The target was a phasin domain-containing protein: MAIDWITTLQEQADFATQIAEDVNQTLDLPDLTPGQASRLYRTVEQGAQTFDRIIDEMEQHDLDVSLTAAAETIADVWTNLSVATANKVRVLQGLAPIEFPRSKDEA

The starting binder was this nanobody (both chains numbered sequentially): QVQLVESGGGMVQPGGSLRLSCAASGFRLRRYGNSWVRRAPGKGPEWVSTIRSGFGDTSYADSVKGRFTISRDNAKNTLYLQMNSLKPEDTALYYCTAYVGGPSPVRLEPFEYWGQGTQVTVSS

Predicted complex (target, then binder):
């Protein structure tokens, strides 16, 4: 009937925390291969995509600001994990991490 | 490949309106914080407006509050800046950015991605 948003977000926060712990441990491994990093990236992306769908569903409801603030915090975690794992893959492949663009006044 | 492409700039008289667009490809804008930043001739960058990742709480510089509206169309993966009641001091090159927001549970190099900019000129 009604979606229990508090429980849903708590379960998603717990999941994101578990994946973040796994990412932290894996990214520090001295012998990590590009293939292992790529698999980690794909796992993170699957979790991020699942949370994207939860956000899409939440947007169809008029939810309290405390719920939407909690959801934004979880979304930020997934974004951080996605960028960190993508950068690790790039570094292990001999590429530079994703850079921010330069100012237009730099020559 | 990751790209941000601004468009919609041009020349407009004071009091006029423009809508800037920023089309993203290669990544979902919603996952990032997005800002509009402008650089007037001979001046440093000035923050204009931000829409947060996820649900998209918005914020504005005092100089543009009530006149400018930031929005994001997640289906089109496009950021907008609706600019009304334009003044000569709004003349600038306007950039769209994407950045990583919020606390980070992992070590992360700074991430802020900028487009090439679109020129807005407000003059009689």

Every structure and effect on binding described here came from computation, not experiment.

## Variant 1: Arg31→Gln

With Arg31→Gln in the binder's CDR1, predicted affinity went down. The replacement removed a positive charge, but neither the variant nor its parent, the starting nanobody, could be placed reliably on the target, so no contact explained the drop.

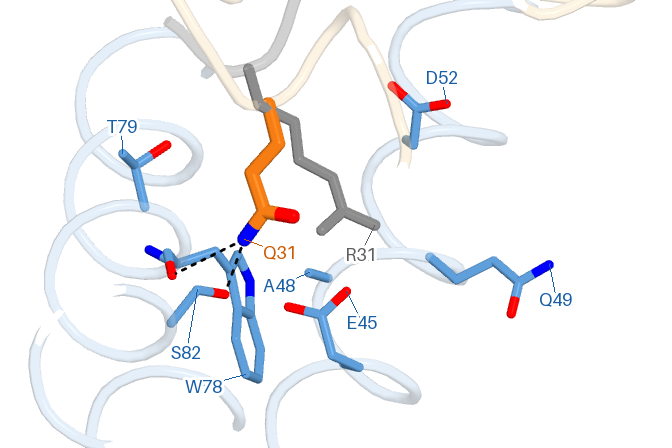
Arg31→Gln near target Glu45, Asp52 and Thr79, with the old side chain gray, the new one orange and target residues blue. The close-ups each come from a single predicted structure, whose polar contacts are dashed; the text follows the consensus of the predictions, so the two can differ.

## Variant 2: Glu112→Ile

The Glu112→Ile variant was predicted to bind worse than the parent. It traded an acid in CDR3 for a branched hydrophobic side chain. With the binding mode uncertain both before and after, the reason stayed open.

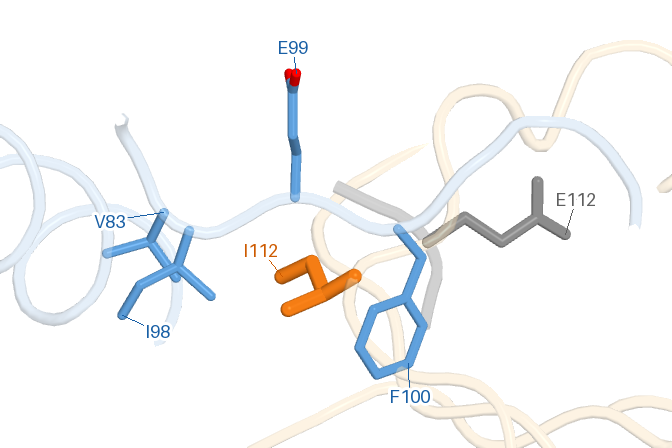
Glu112→Ile beside target Val83, Ile98, Glu99 and Phe100.

## Variant 3: Arg30→Asn

For Arg30→Asn, the computed verdict was an impaired binder. A short, neutral amide lacks arginine's reach and charge. Either might have mattered in CDR1, though there was no dependable complex to check against.

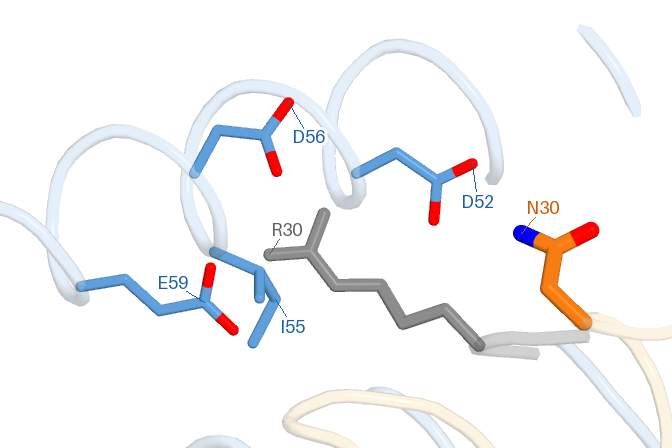
Arg30→Asn with target Asp52, Ile55, Asp56 and Glu59.

## Variant 4: Arg31→Tyr

Arg31→Tyr lowered predicted affinity, again without a settled pose. An aromatic ring and an amide had now both fallen short here, hinting that the position favored arginine's charge or length. The starting sequence remained the parent.

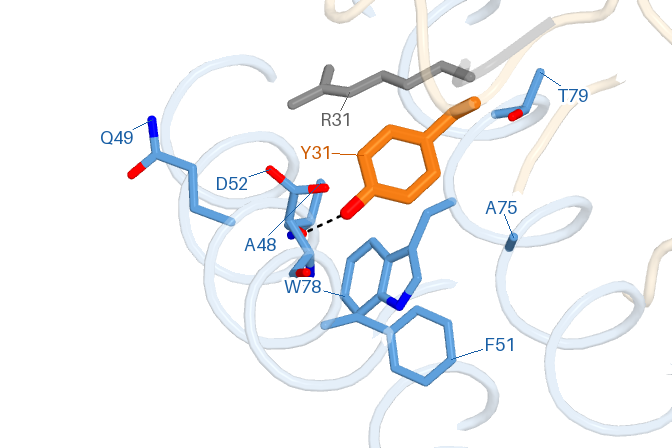
Arg31→Tyr among target Phe51, Asp52, Trp78 and Thr79.

## Variant 5: Val100→Leu

The Val100→Leu variant was expected to bind better, and it became the parent. Unlike the starting nanobody, it took up a credible pose, with this CDR3 leucine grazing target Thr79, Asn80 and Val83. The extra carbon may have helped it reach the helix, although such light contact hardly explained the whole gain.

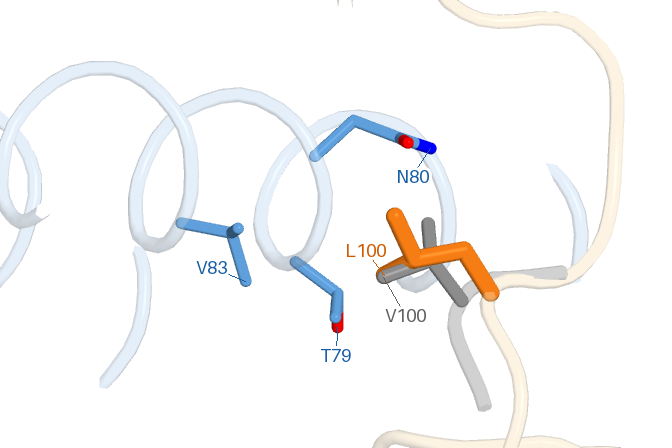
Val100→Leu facing target Thr79, Asn80 and Val83.

## Variant 6: Pro105→Leu

The modelled verdict on Pro105→Leu was a severely impaired binder. In the parent, this CDR3 proline nestled against target Ala20, Val77 and Leu81, while its backbone hydrogen-bonded to target Asn24. With leucine, no reliable pose remained. Hydrophobicity alone apparently did not suffice, and the compact ring probably both fitted the patch and shaped the loop.

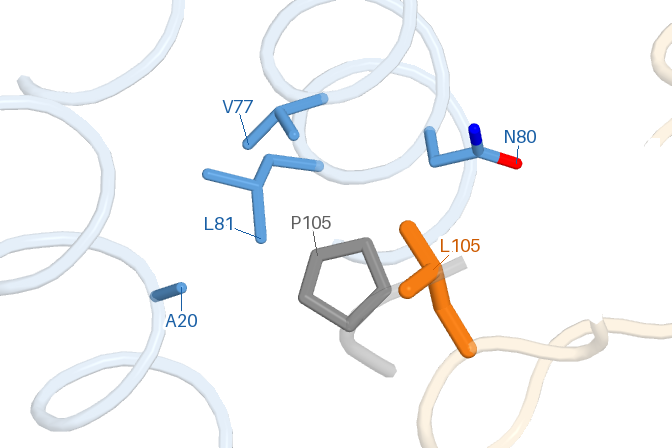
Pro105→Leu laid onto the parent's pose, by target Ala20, Val77, Asn80 and Leu81.

## Variant 7: Leu100→Phe

With Leu100→Phe, predicted affinity rose, and the replacement was carried forward. Where leucine had only brushed the helix, the larger ring rested against target Thr79 and Asn80. Binder Val106 also gained a backbone hydrogen bond to target Asn80, while losing its packing against target Leu81. The closer fit and new bond plausibly outweighed that loss.

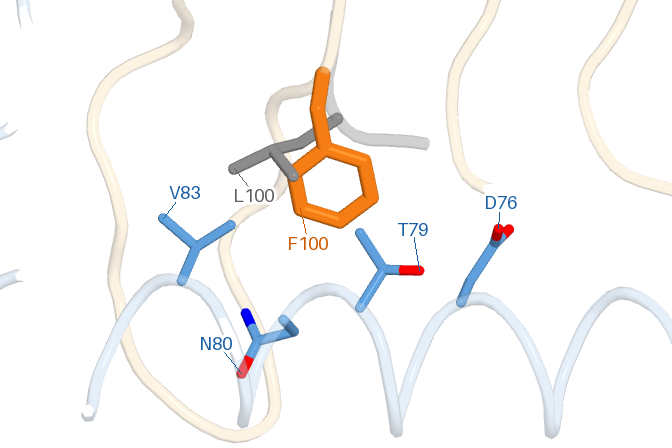
Leu100→Phe alongside target Asp76, Thr79, Asn80 and Val83.

## Variant 8: Phe111→Ile

The Phe111→Ile variant was predicted to bind far worse. The parent's CDR3 ring lay against Val83 and Phe100 of the target, whereas the variant could not be placed with confidence. Isoleucine is hydrophobic too, but it lacks the broad aromatic face that seemed to suit this patch.

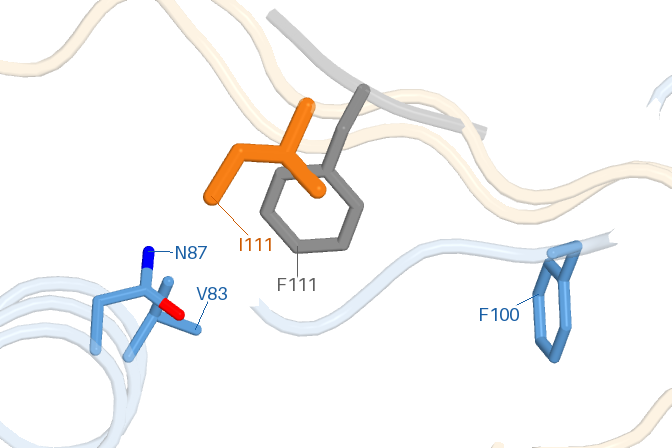
Phe111→Ile next to target Val83, Asn87 and Phe100.

## Variant 9: Pro103→Ser

For Pro103→Ser, the prediction was a much weaker binder. This CDR3 proline had no consistent target contact, yet the pose became uncertain without it, so direct contacts offered no explanation. Proline restricts the backbone, and serine may have loosened the loop that presented binder Pro105 and Val106.

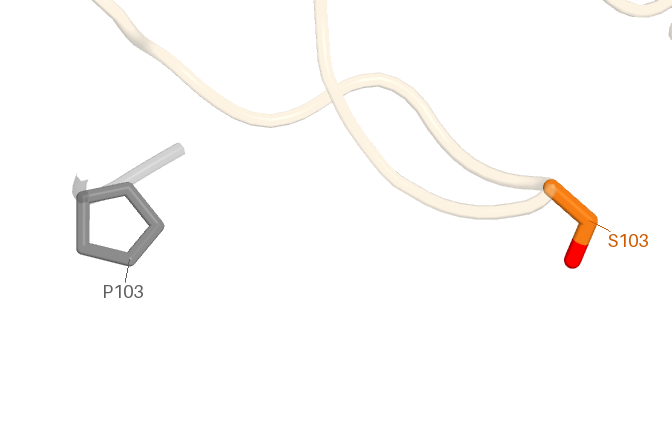
Pro103→Ser laid onto the parent's pose, with no target residue close enough to draw.

## Variant 10: Phe100→Leu + Gly101→Lys

Phe100→Leu + Gly101→Lys sent predicted affinity down. In CDR3, leucine sat against target Thr79 and Val83, where the ring had covered Thr79 and Asn80. Lysine skimmed target Asp76 and Asn80 without forming a salt bridge, while glycine had made no steady contact.

Binder Val106 traded its hydrogen bond to target Asn80 for packing against Leu81, and binder Asp57 came near the like charge of target Glu72. Leucine had already trailed phenylalanine in this background, so lysine's share of the loss was unclear.

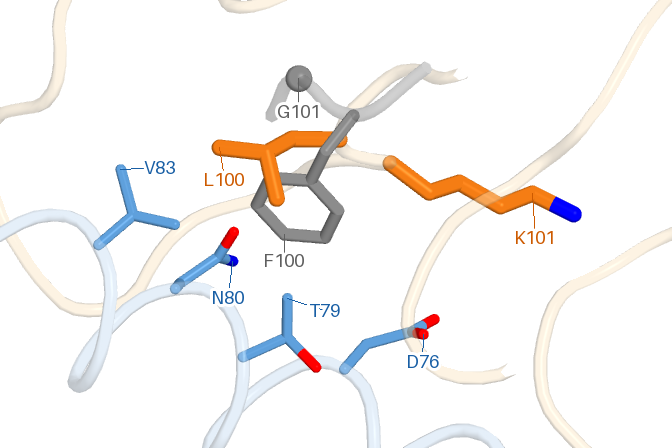
Phe100→Leu + Gly101→Lys near target Asp76, Thr79, Asn80 and Val83.

## Variant 11: Arg30→Lys + Gly102→Ser

The Arg30→Lys + Gly102→Ser variant was expected to bind much worse, and it had no trustworthy pose. The parent's Arg30 formed salt bridges with target Asp56 and Glu59, leaned on Ile55 and hydrogen-bonded to the backbone of Asp52. Lysine kept the charge but lost the flat guanidinium group, which can engage several partners at once.

Binder Gly102 in CDR3 had no regular target contact, though serine might have disfavored a backbone shape open to glycine. Either replacement, or both, could have been responsible.

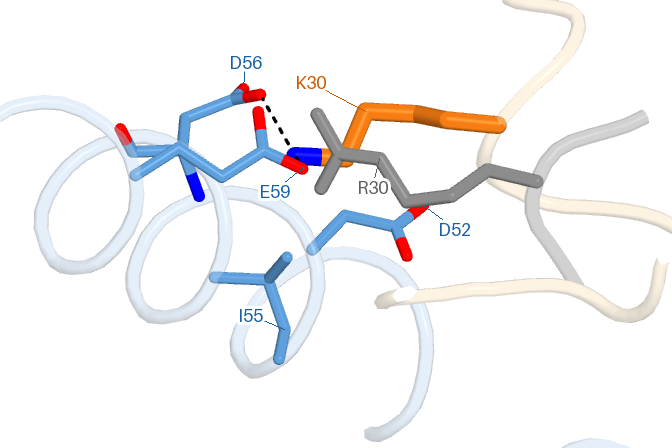
Arg30→Lys facing target Asp52, Ile55, Asp56 and Glu59.

## Variant 12: Arg30→Tyr

The computed verdict on Arg30→Tyr was a badly impaired binder. Tyrosine could not reproduce the salt bridges to target Asp56 and Glu59, and the binding mode became uncertain. Together with the asparagine result, this suggested that the acidic patch favored a long, positive side chain.

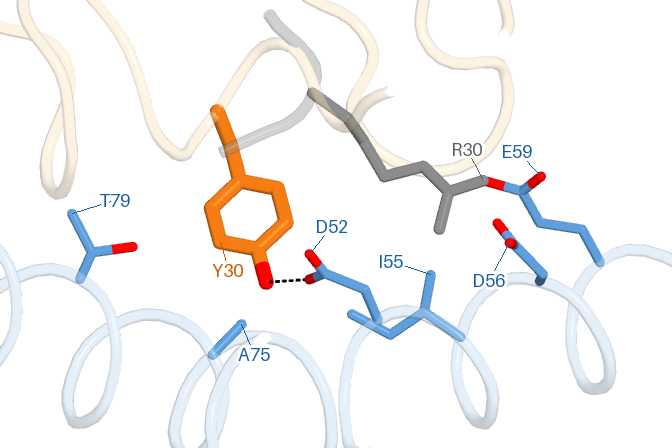
Arg30→Tyr amid target Asp52, Ile55, Asp56 and Glu59.

## Variant 13: Gly54→Ala + Phe100→Leu

With Gly54→Ala + Phe100→Leu, predicted affinity rose sharply, and this variant became the parent. In CDR2, glycine had only grazed target Glu59 and Glu72, whereas alanine settled against Ile55 and Glu72. Binder position 100 went from firm packing back to light contact with target Thr79, Asn80 and Val83.

Elsewhere, binder Gly101 gained a backbone hydrogen bond to target Asn80, and binder Arg107 a salt bridge to target Asp28. Binder Val106 exchanged its bond to target Asn80 for packing against Leu81, while binder Phe55 lost its packing and backbone hydrogen bond with target Glu72.

Only Ala54 distinguished this sequence from variant 5, which had trailed the outgoing parent, so the gain could be traced to alanine. Its methyl group probably filled a small gap or steadied CDR2.

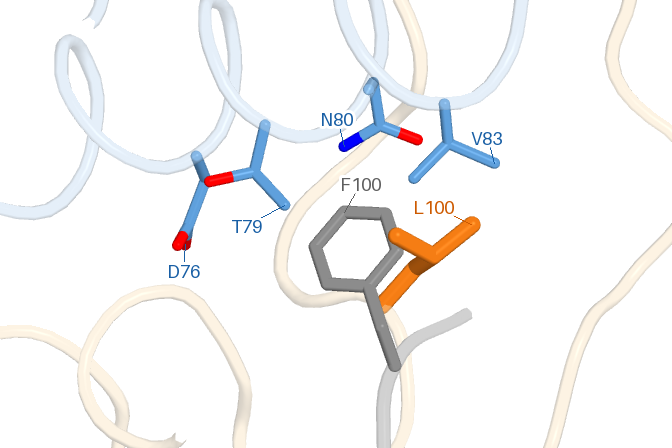
Phe100→Leu beside target Asp76, Thr79, Asn80 and Val83.

## Variant 14: Leu100→Val

The Leu100→Val variant was modelled as binding worse than the new parent. Both side chains lightly touched target Thr79, Asn80 and Val83, so local contacts did not explain it. Farther off, binder Val2 lost its packing with target Phe100, and binder Phe55 replaced Ala54 against target Glu72. The shorter side chain may have changed how the nanobody sat.

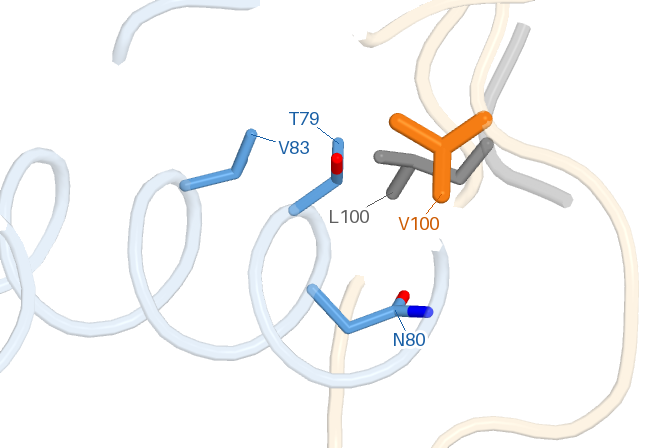
Leu100→Val with target Thr79, Asn80 and Val83.

## Variant 15: Glu112→Leu

For Glu112→Leu, the predicted result was a far poorer binder, with no reliable pose. The parent's glutamate made only glancing contact with target Arg102, too little to explain so large a loss. Isoleucine had also hurt here, so perhaps longer-range charge attraction or a polar CDR3 surface mattered.

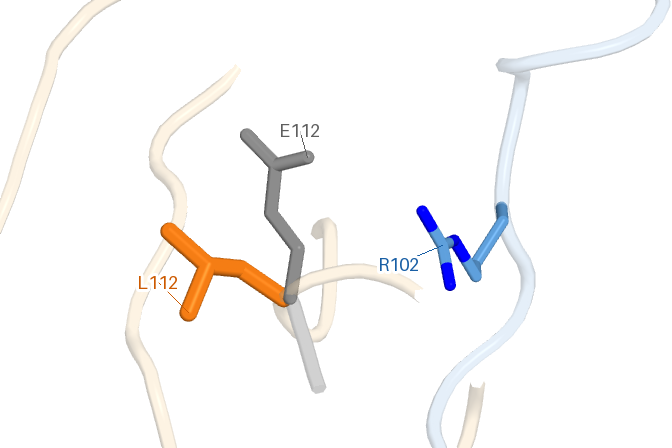
Glu112→Leu laid onto the parent's pose, near target Arg102.

## Variant 16: Gly33→Ile

Gly33→Ile cut predicted affinity steeply. This CDR1 glycine had no lasting contact with the target, yet the variant lacked a convincing pose. The cause may have been internal, since a bulky, β-branched residue can crowd neighboring loops or strain a backbone suited to glycine.

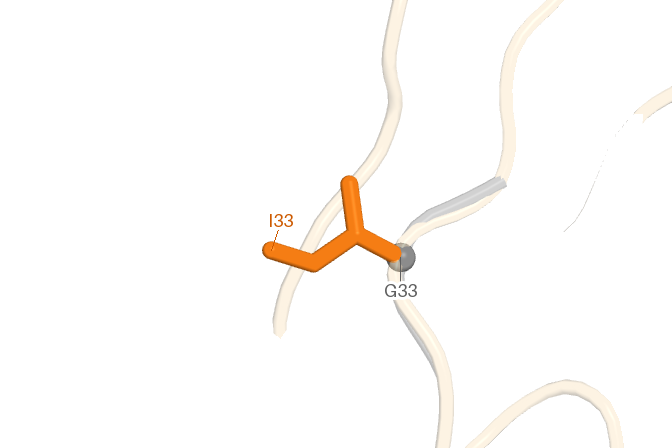
Gly33→Ile laid onto the parent's pose, with no target residue near enough to show.

## Variant 17: Pro103→Ser + Phe111→Ile

The Pro103→Ser + Phe111→Ile variant was predicted to bind far worse. Serine, like proline, made no steady target contact, and isoleucine kept the packing against target Val83. The losses lay elsewhere: binder Val2 against target Phe100, binder Pro105 against target Leu81, and the hydrogen bond from binder Gly101 to target Asn80. New packing of binder Leu100 with target Thr79, and of binder Glu112 with target Phe100, apparently did not compensate.

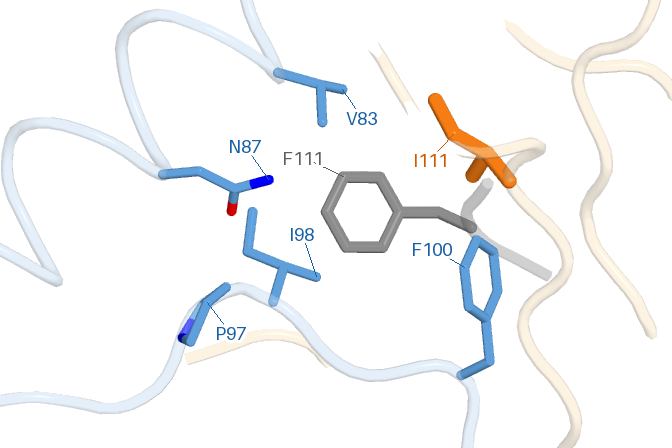
Phe111→Ile among target Val83, Asn87, Ile98 and Phe100.

## Variant 18: Phe111→Ile

For Phe111→Ile alone on the Ala54 parent, the computed verdict was an impaired binder. Isoleucine reached target Phe100 as well as Val83, and binder Leu100 settled against target Thr79. However, binder Val2 came off target Phe100, binder Gly101 lost its bond to target Asn80, and binder Arg107 lost its salt bridge to target Asp28.

The aromatic ring therefore seemed to help position the wider interface. The drop was smaller than in variant 17, suggesting that Pro103→Ser had added harm there.

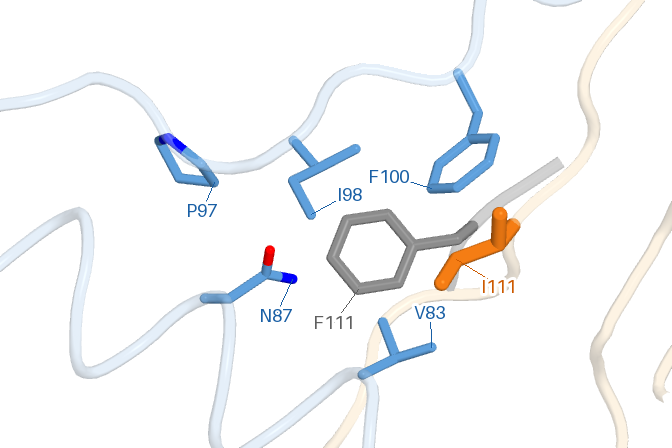
Phe111→Ile by target Val83, Asn87, Pro97, Ile98 and Phe100.

## What the predictions favored

The best design was variant 13, which differed from the start by Gly54→Ala + Val100→Leu. It was predicted to bind far better than the start, although its modelled interface was only moderately confident.

Its sequence was: QVQLVESGGGMVQPGGSLRLSCAASGFRLRRYGNSWVRRAPGKGPEWVSTIRSAFGDTSYADSVKGRFTISRDNAKNTLYLQMNSLKPEDTALYYCTAYLGGPSPVRLEPFEYWGQGTQVTVSS

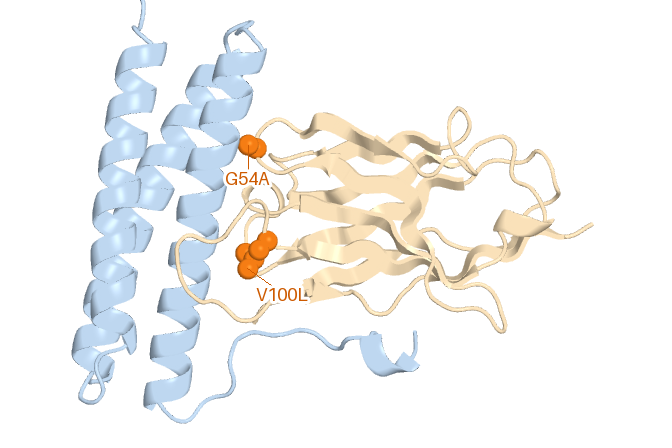
The whole final complex, with the target pale blue, the binder pale orange and the Gly54→Ala + Val100→Leu side chains as orange spheres.

The predictions favored arginines opposite the target's acidic helical surfaces. Binder Arg30 paired with target Asp56 and Glu59, and binder Arg31 with target Glu45 and Asp52, which may explain the early CDR1 losses. Binder Arg52 and Arg107 bridged to target Glu72 and Asp28 respectively, but neither was varied.

Hydrophobic sites favored particular shapes: a small alanine at binder 54 against target Ile55 and Glu72, proline at binder 105 against target Ala20, Val77 and Leu81, and an aromatic ring at binder 111 against target Val83. At binder 100, leucine beat valine. Phenylalanine beat leucine alongside Gly54 but was never tried with Ala54. Untested packing also came from binder Phe55, Val106 and Leu108 on the helices, and from binder Val2, Leu4, Phe27 and Tyr113 around target Phe100.

By these predictions, the things to avoid in the binder were replacing the CDR1 arginines, putting aliphatic residues at Glu112, and treating Pro105 or Phe111 as generic hydrophobes. Gly33 and Pro103 were also best kept despite having no steady target contact, probably because they shaped the loops that did.